The target is the Vibrio copper chaperone PCu(A)C, or possibly one domain of it. The site is a stretch of β-strands and neighbouring loops, rich in methionine and aromatic side chains, with a few charged residues among them.

Target sequence: MKAKNVVKAIALNVLLLSSFAHAKADITVQDPYARAMAPGAATSAVFVTFANEGKENIDIVAAETPAAGKVELHDVIKDGDMMKMRQVDHITLAAGSSTTLKPGSLHIMLFDLVKPLTEGETIDVNLTYSNGEKQTFKAPVKKVMAGMKKHMNH

Starting design, a 68-residue minibinder: DPELDEFVFDVLIELMPKYTSPISRKELRKEVKKNLKLWKEAGIELDEEKAVDASYYFWKKYLKSKNQ

Predicted starting complex, target first:
Amino acid sequence: MKAKNVVKAIALNVLLLSSFAHAKADITVQDPYARAMAPGAATSAVFVTFANEGKENIDIVAAETPAAGKVELHDVIKDGDMMKMRQVDHITLAAGSSTTLKPGSLHIMLFDLVKPLTEGETIDVNLTYSNGEKQTFKAPVKKVMAGMKKHMNH
Amino acid sequence: DPELDEFVFDVLIELMPKYTSPISRKELRKEVKKNLKLWKEAGIELDEEKAVDASYYFWKKYLKSKNQ
């Protein structure tokens, strides 16, 4: 009896360690969403806040989703009166900080959508971190939210 | 204007795969109007001429920055 229970406990711990494919025990994913776009759009973007509660910086180096044929990490840079949207190799999540991906800033860009993103649907987003760890989160598809700033700030 | 800035962002990311060269203001207005309809359905109404002006301005800047 004891030997069988010890073996079960050891196997459970191994499965728990294997189930801890936690790409980032210290990264919290907050308020993720994908933008519902106009009919016929072949693009979208994912917006989200990452809270890095760890002691070290970590980079997002890749993203993918079954909802899109191509996914890129993007930034928007203003240089004088010029707006530059460009692909970046990574997004740094600074230790002890939150990093926000939002319209007109850092974002996860979706190209070649497999199907239109409709409000009420959810897509899976798979991240790869610079340490090789992975994380998946679900992003609900949302339209631009009327009065979001006003209602949220009450 | 944060709402207008966000609107322009939505227009630009839609245009990126469709156009690699300048488009007419009339052609851009068609895309702007699709987005204005979507935003109006979400309860946000933007002035069409302001939306077209801002989108056209930043689309031309985007194309210029890409060709540098």
């Amino acid at each position: 009896m004891k030997a069988k229970n010890v073996v079960k406990a050891i196997a459970l711990n191994v499965l728990l360690l294997s189930s801890f494919a936690h790409a980032k025990a210290d990264i919290t994913v907050q308020d993720p969403y994908a933008r519902a776009m106009a009919p016929g759009a072949a693009t979208s973007a994912v917006f989200v806040t990452f809270a890095n509660e760890g002691k070290e910086n970590i980079d997002i180096v890749a993203a993918e989703t079954p909802a899109a044929g191509k996914v890129e990490l993007h930034d928007v840079i203003k240089d004088g009166d010029m707006m530059k949207m460009r692909q970046v190799d990574h997004i740094t999540l600074a230790a002890g900080s939150s990093t926000t991906l939002k319209p007109g800033s850092l974002h996860i860009m979706l190209f070649d959508l497999v199907k239109p993103l409709t409000e009420g649907e959810t897509i899976d987003v798979n991240l790869t971190y610079s340490n090789g760890e992975k994380q998946t989160f679900k992003a609900p598809v949302k339209k631009v939210m009327a009065g979001m700033k006003k209602h949220m700030n009450h | 204007d944060p709402e207008l800035d966000e609107f322009v962002f939505d227009v630009l990311i839609e245009l990126m795969p469709k156009y690699t060269s300048p488009i007419s203001r009339k052609e851009l207005r068609k895309e702007v109007k699709k987005n204005l309809k979507l935003w109006k359905e979400a309860g946000i109404e933007l002035d069409e001429e302001k939306a077209v002006d801002a989108s056209y301005y930043f689309w031309k800047k985007y194309l210029k920055s890409k060709n540098q």

All structures and outcomes here come from computational prediction, and none has been confirmed by experiment.

At the start, binder helix 1 lies across the strands, helix 2 reaches target M37, K143 and V144, and helix 3 meets the target segment from D81 to M85. Each round is compared with the reference, the best design so far. Residues belong to the binder unless marked as the target's.

## Round 1: I13F

What happens when I13F puts an aromatic ring in helix 1?

Result: The substitution is predicted to be strongly damaging. I13 rests against target M37, M85 and M109 and makes a backbone hydrogen bond to target T43. The variant cannot be placed reliably on the target, which suggests that a rigid ring fits poorly among these methionines.

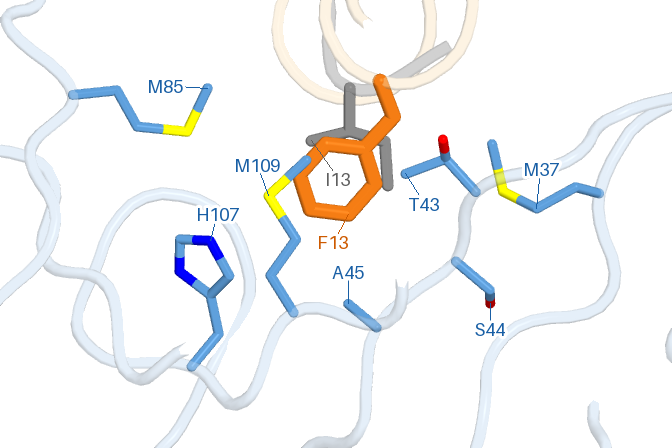
I13F, with the old side chain in gray, the new one in orange, and target residues including M37, M85 and M109 in blue. Throughout, dashed lines are the polar contacts of just the one model drawn; some don't hold up in repeat predictions, and the text doesn't count them.

## Round 2: M16N + K64E + Q68Y

How does the design fare with M16N + K64E + Q68Y?

Result: The combination is predicted to be deleterious. In helix 1, N16 still meets target F111, while positions 64 and 68 have no lasting contact before or after. A short polar amide may be a poorer partner for the ring than methionine, though its effect is not isolated.

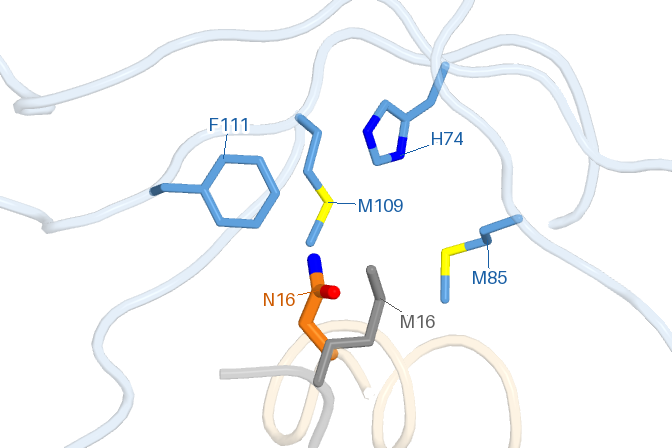
M16N beside target H74, M85, M109 and F111.

## Round 3: M16Q

What does M16Q do on its own?

Result: It is predicted to be damaging. Where M16 leans on target F111, Q16 only grazes that ring and target H74, M85 and M109. Glutamine is about as long as methionine, so polarity is the likelier problem on this mostly nonpolar patch.

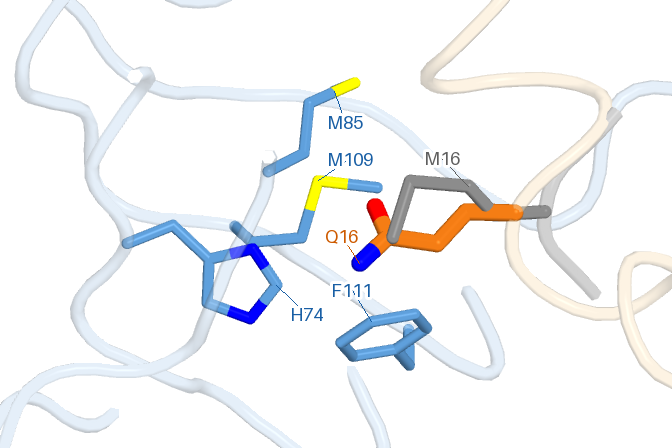
M16Q with target H74, M85, M109 and F111.

## Round 4: P17T + W39V + A42F

What follows from P17T + W39V + A42F, spread over helices 1 and 2?

Result: Together they are predicted to be highly deleterious. In the reference, P17 touches target T43, and W39 and A42 both meet target V144. Redistributing bulk around that valine may spoil the fit, but the variant has no dependable modelled complex in which to check.

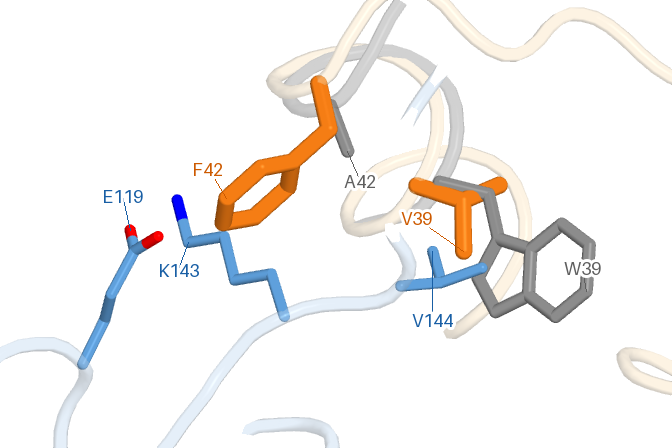
A42F and W39V, laid onto the reference pose, near target E119, K143 and V144.

## Round 5: E6Y + I44Y + F58M

How does the interface respond to E6Y + I44Y + F58M?

Result: A strongly damaging effect is predicted. E6Y removes the charge that pairs helix 1 with target R35, I44Y enlarges a loop residue against target V144 and A146, and F58M takes a helix 3 ring away from target M83. The variant's placement is uncertain, and any of these could be responsible.

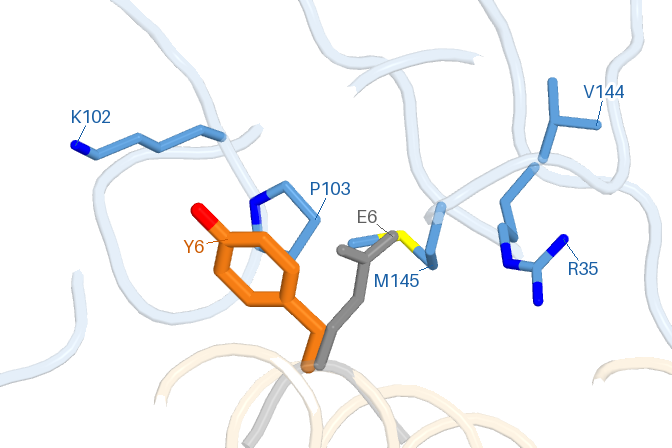
E6Y with target residues including R35, K102 and P103.

## Round 6: K61V

What is the effect of K61V in helix 3?

Result: Valine here is predicted to be deleterious. It keeps the contact with target M82 but cannot form lysine's salt bridge to target D81. The lost charge pair is a plausible cause, as is valine's weaker tendency to form helices.

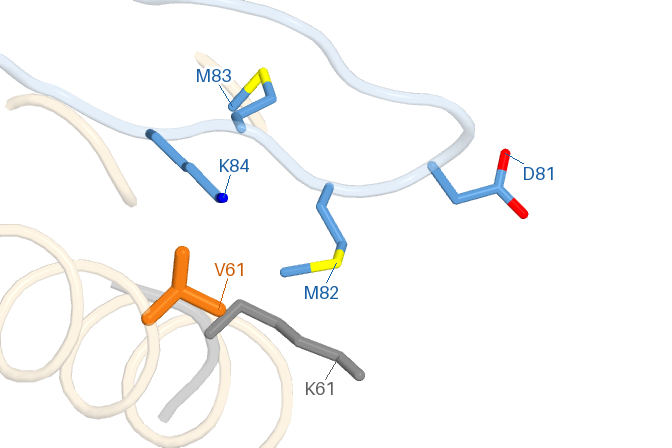
K61V beside target D81, M82, M83 and K84.

## Round 7: L38F + A42S + F58Y

What comes of L38F + A42S + F58Y in helices 2 and 3?

Result: The set is predicted to be beneficial, and all three substitutions enter the new reference. L38 touches target M37 and K143; F38 keeps these and spreads onto target A36, A38 and P39. S42 sits more loosely against target V144 than alanine does, and Y58 stays on target M83. The broader packing of F38 is the most visible gain, although the credit cannot be assigned to it alone.

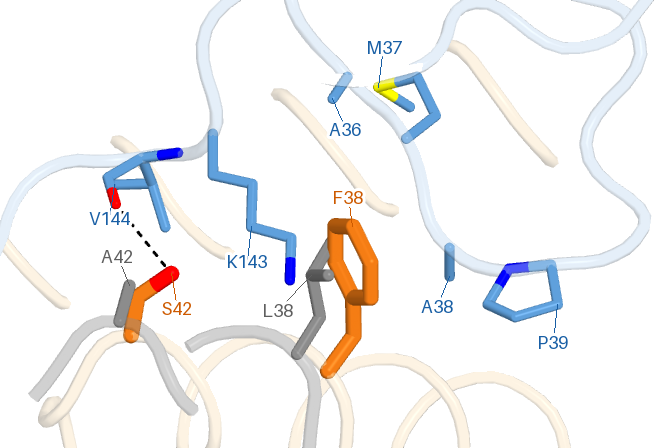
L38F and A42S with target A36 to P39, K143 and V144.

## Round 8: E3D + F9Y + E14R

How does helix 1 take E3D + F9Y + E14R?

Result: The trio is predicted to be damaging. Y9 retains the packing of F9 and adds a hydrogen bond to target H107. Position 14 trades contact with target A41 for hydrogen bonds to the backbone of target A38 and P39, and position 3 stays off the interface. These contacts do not explain the decline; the cost of burying polar groups is one possibility.

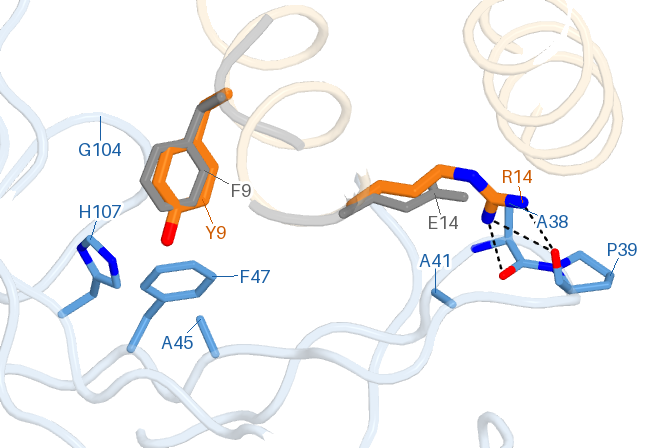
F9Y and E14R among target residues including A38, P39, F47 and H107.

## Round 9: F9S + D10H + Y62L

Where does F9S + D10H + Y62L leave the design?

Result: These substitutions are predicted to be severely deleterious, and no reliable binding mode emerges. In the reference, F9 nestles among target F47, V76, M85, P103, G104 and H107, D10 pairs with target R35, and Y62 lies on target M85. Serine probably leaves a hollow, and histidine lacks aspartate's negative charge, but the effects cannot be separated.

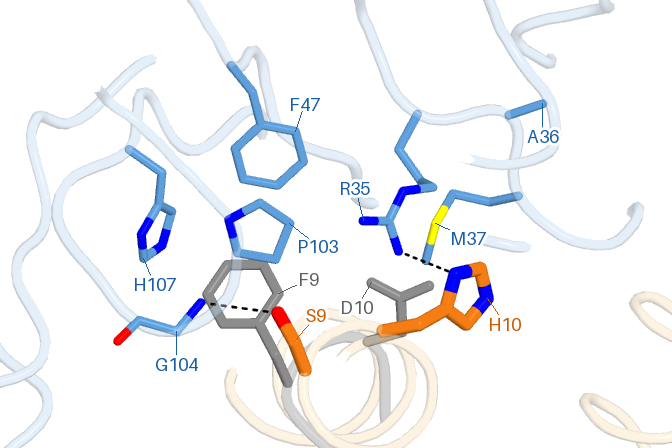
F9S and D10H near target R35, M37, F47, P103 and H107.

## Round 10: D10G + G43W + Y62L

What about D10G + G43W + Y62L?

Result: This combination is predicted to be strongly damaging. G10 loses the salt bridge and only brushes target R35 and M37. The loop residue W43 finds no stable partner, while L62 keeps target M85 and adds target M83. Losing the aspartate is a likely contributor, though replacing a loop glycine could also strain the binder.

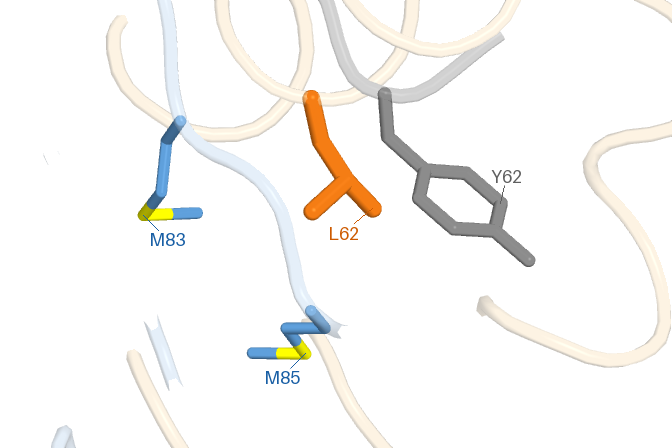
Y62L against target M83 and M85.

## Round 11: I13H + P17W + Q68W

What do the new rings of I13H + P17W + Q68W bring?

Result: Their joint effect is predicted to be highly deleterious. H13 hydrogen-bonds to target H74 and H107 but gives up isoleucine's contacts with target M37, T43 and S44. W17 adds target D112 to proline's contacts with target T43 and F111, and position 68 remains unengaged. The new polar bonds may not repay the lost nonpolar packing.

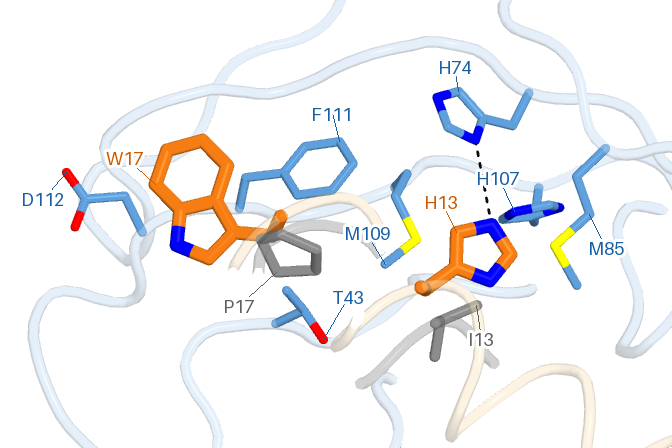
I13H and P17W with target residues including T43, H74, H107, F111 and D112.

## Round 12: F9M + E14L + F38I

How does F9M + E14L + F38I compare with the reference?

Result: It is predicted to be severely damaging, leaving the binder without a well-defined position. It removes the rings that face target F47 and the target loop from A36 to P39, along with a charge beside target A41. Nonpolar character alone may not substitute for the shape of those rings.

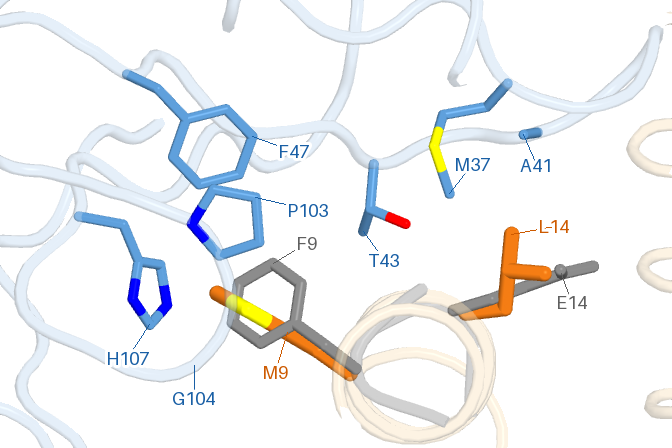
F9M and E14L near target A41, F47, P103 and H107.

## Round 13: N35Y + F38L + S42A

What happens to helix 2 with N35Y + F38L + S42A?

Result: The change is predicted to be deleterious. Y35 reaches further than asparagine, packing against target M37 and A38 and hydrogen-bonding to the latter's backbone. However, L38 retains only target M37, and A42 shifts to target M145. This fits a useful role for F38 without proving it.

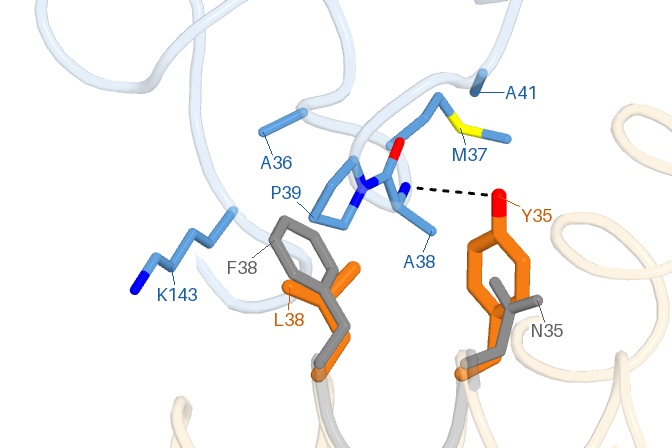
F38L and N35Y beside target A36 to P39, A41 and K143.

## Round 14: S42H

What does S42H alone do in helix 2?

Result: Histidine is predicted to be strongly damaging. Serine lightly touches target K143 and V144, whereas H42 presses on that lysine. Meanwhile F38 loses target K143 and I44 loses target V144, suggesting that the larger side chain pushes its neighbours off this loop.

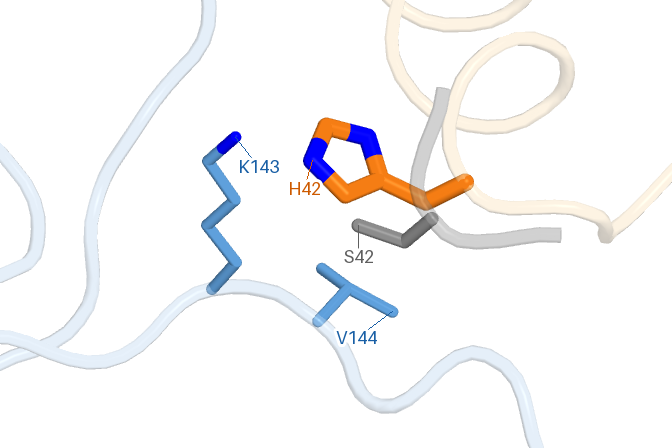
S42H next to target K143 and V144.

## Round 15: L12R

What happens when L12R adds a charge to helix 1?

Result: The substitution is predicted to be neutral and is not carried forward. L12 lies against target M83 and M85; R12 keeps the latter contact and hydrogen-bonds to the backbone of the former. Arginine's long hydrocarbon stem may stand in for leucine while its tip finds a polar partner.

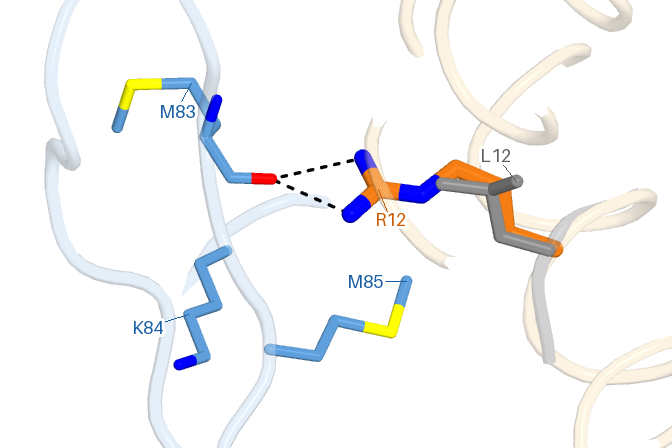
L12R alongside target M83, K84 and M85.

## Round 16: E3S + N35M + E41W

How does the design respond to E3S + N35M + E41W?

Result: A highly deleterious effect is predicted. These positions in helices 1 and 2 make at most glancing contact before or after, so their own contacts offer no explanation. Elsewhere, D10 loses target M37 and F38 loses target K143, which hints at an indirect shift.

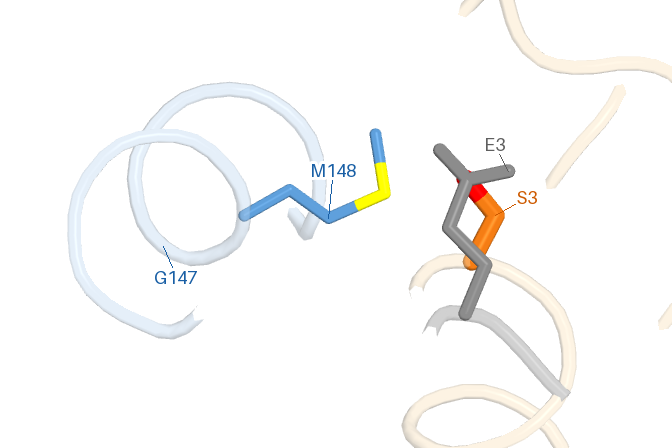
E3S near target G147 and M148.

## Round 17: P17G

What is the effect of P17G in helix 1?

Result: Glycine is predicted to be strongly advantageous, and the variant becomes the reference. P17 rests on target T43 and F111, whereas G17 only skims the threonine. M16 now settles against target F111 and K34 against target A38. Removing proline's rigid ring may give the helix the room or freedom to seat its neighbours better.

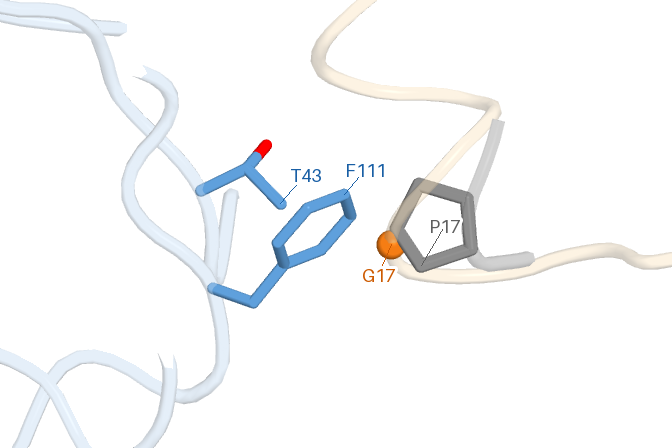
P17G with target T43 and F111.

## Round 18: I13M

How does I13M fare in the same helix?

Result: Methionine is predicted to be tolerated, with no clear gain, so the reference keeps I13. M13 preserves the contacts with target M37 and M109 and the backbone hydrogen bond to target T43, while exchanging target S44 and M85 for target A45. A flexible nonpolar chain seems to fit where rings do not.

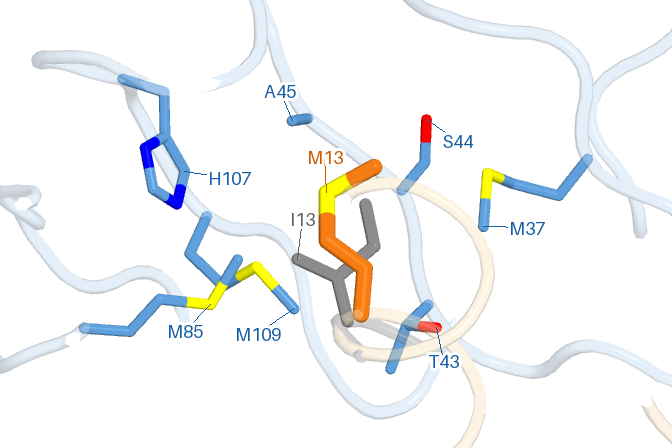
I13M among target residues including M37, T43, A45, M85 and M109.

## The final design

The best design comes from round 17 and carries P17G + L38F + A42S + F58Y. Relative to the start, this set is predicted to be strongly beneficial, and its interface is modelled with confidence.

Final sequence: DPELDEFVFDVLIELMGKYTSPISRKELRKEVKKNLKFWKESGIELDEEKAVDASYYYWKKYLKSKNQ

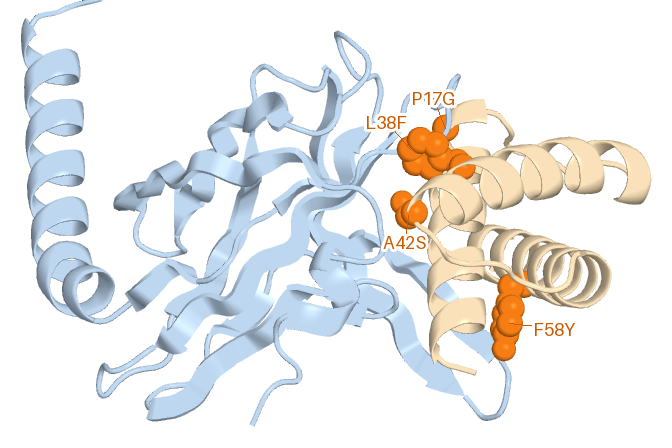
The final complex, with the target in pale blue, the binder in pale orange and the side chains that differ from the start as orange spheres.

## What this target wants from a binder

The predictions favor a nonpolar face on helix 1: phenylalanine at 9 against target F47 and H107, isoleucine or methionine at 13 against target M37 and M109, and methionine at 16 against target F111. Beside them, acidic E6 and D10 pair with target R35. Glycine is clearly preferred to proline at 17, while position 12 accepts leucine or arginine.

On helix 2, the favored design lays F38 over the target loop from A36 to P39 and surrounds target V144 with W39, I44 and a small residue at 42. On helix 3, Y58, K61 and Y62 cover the target segment from D81 to M85. F38, S42 and Y58 are supported as a group. Lysine is preferred to valine at 61, although its salt bridge is absent from the final model.

The predictions argue against a ring at 13, a polar amide at 16 and bulk at 42. Replacing F9 or the acids facing target R35 also looks costly, though that evidence comes only from combined substitutions. Added hydrogen bonds are no guarantee of improvement, particularly when nonpolar packing is lost in exchange.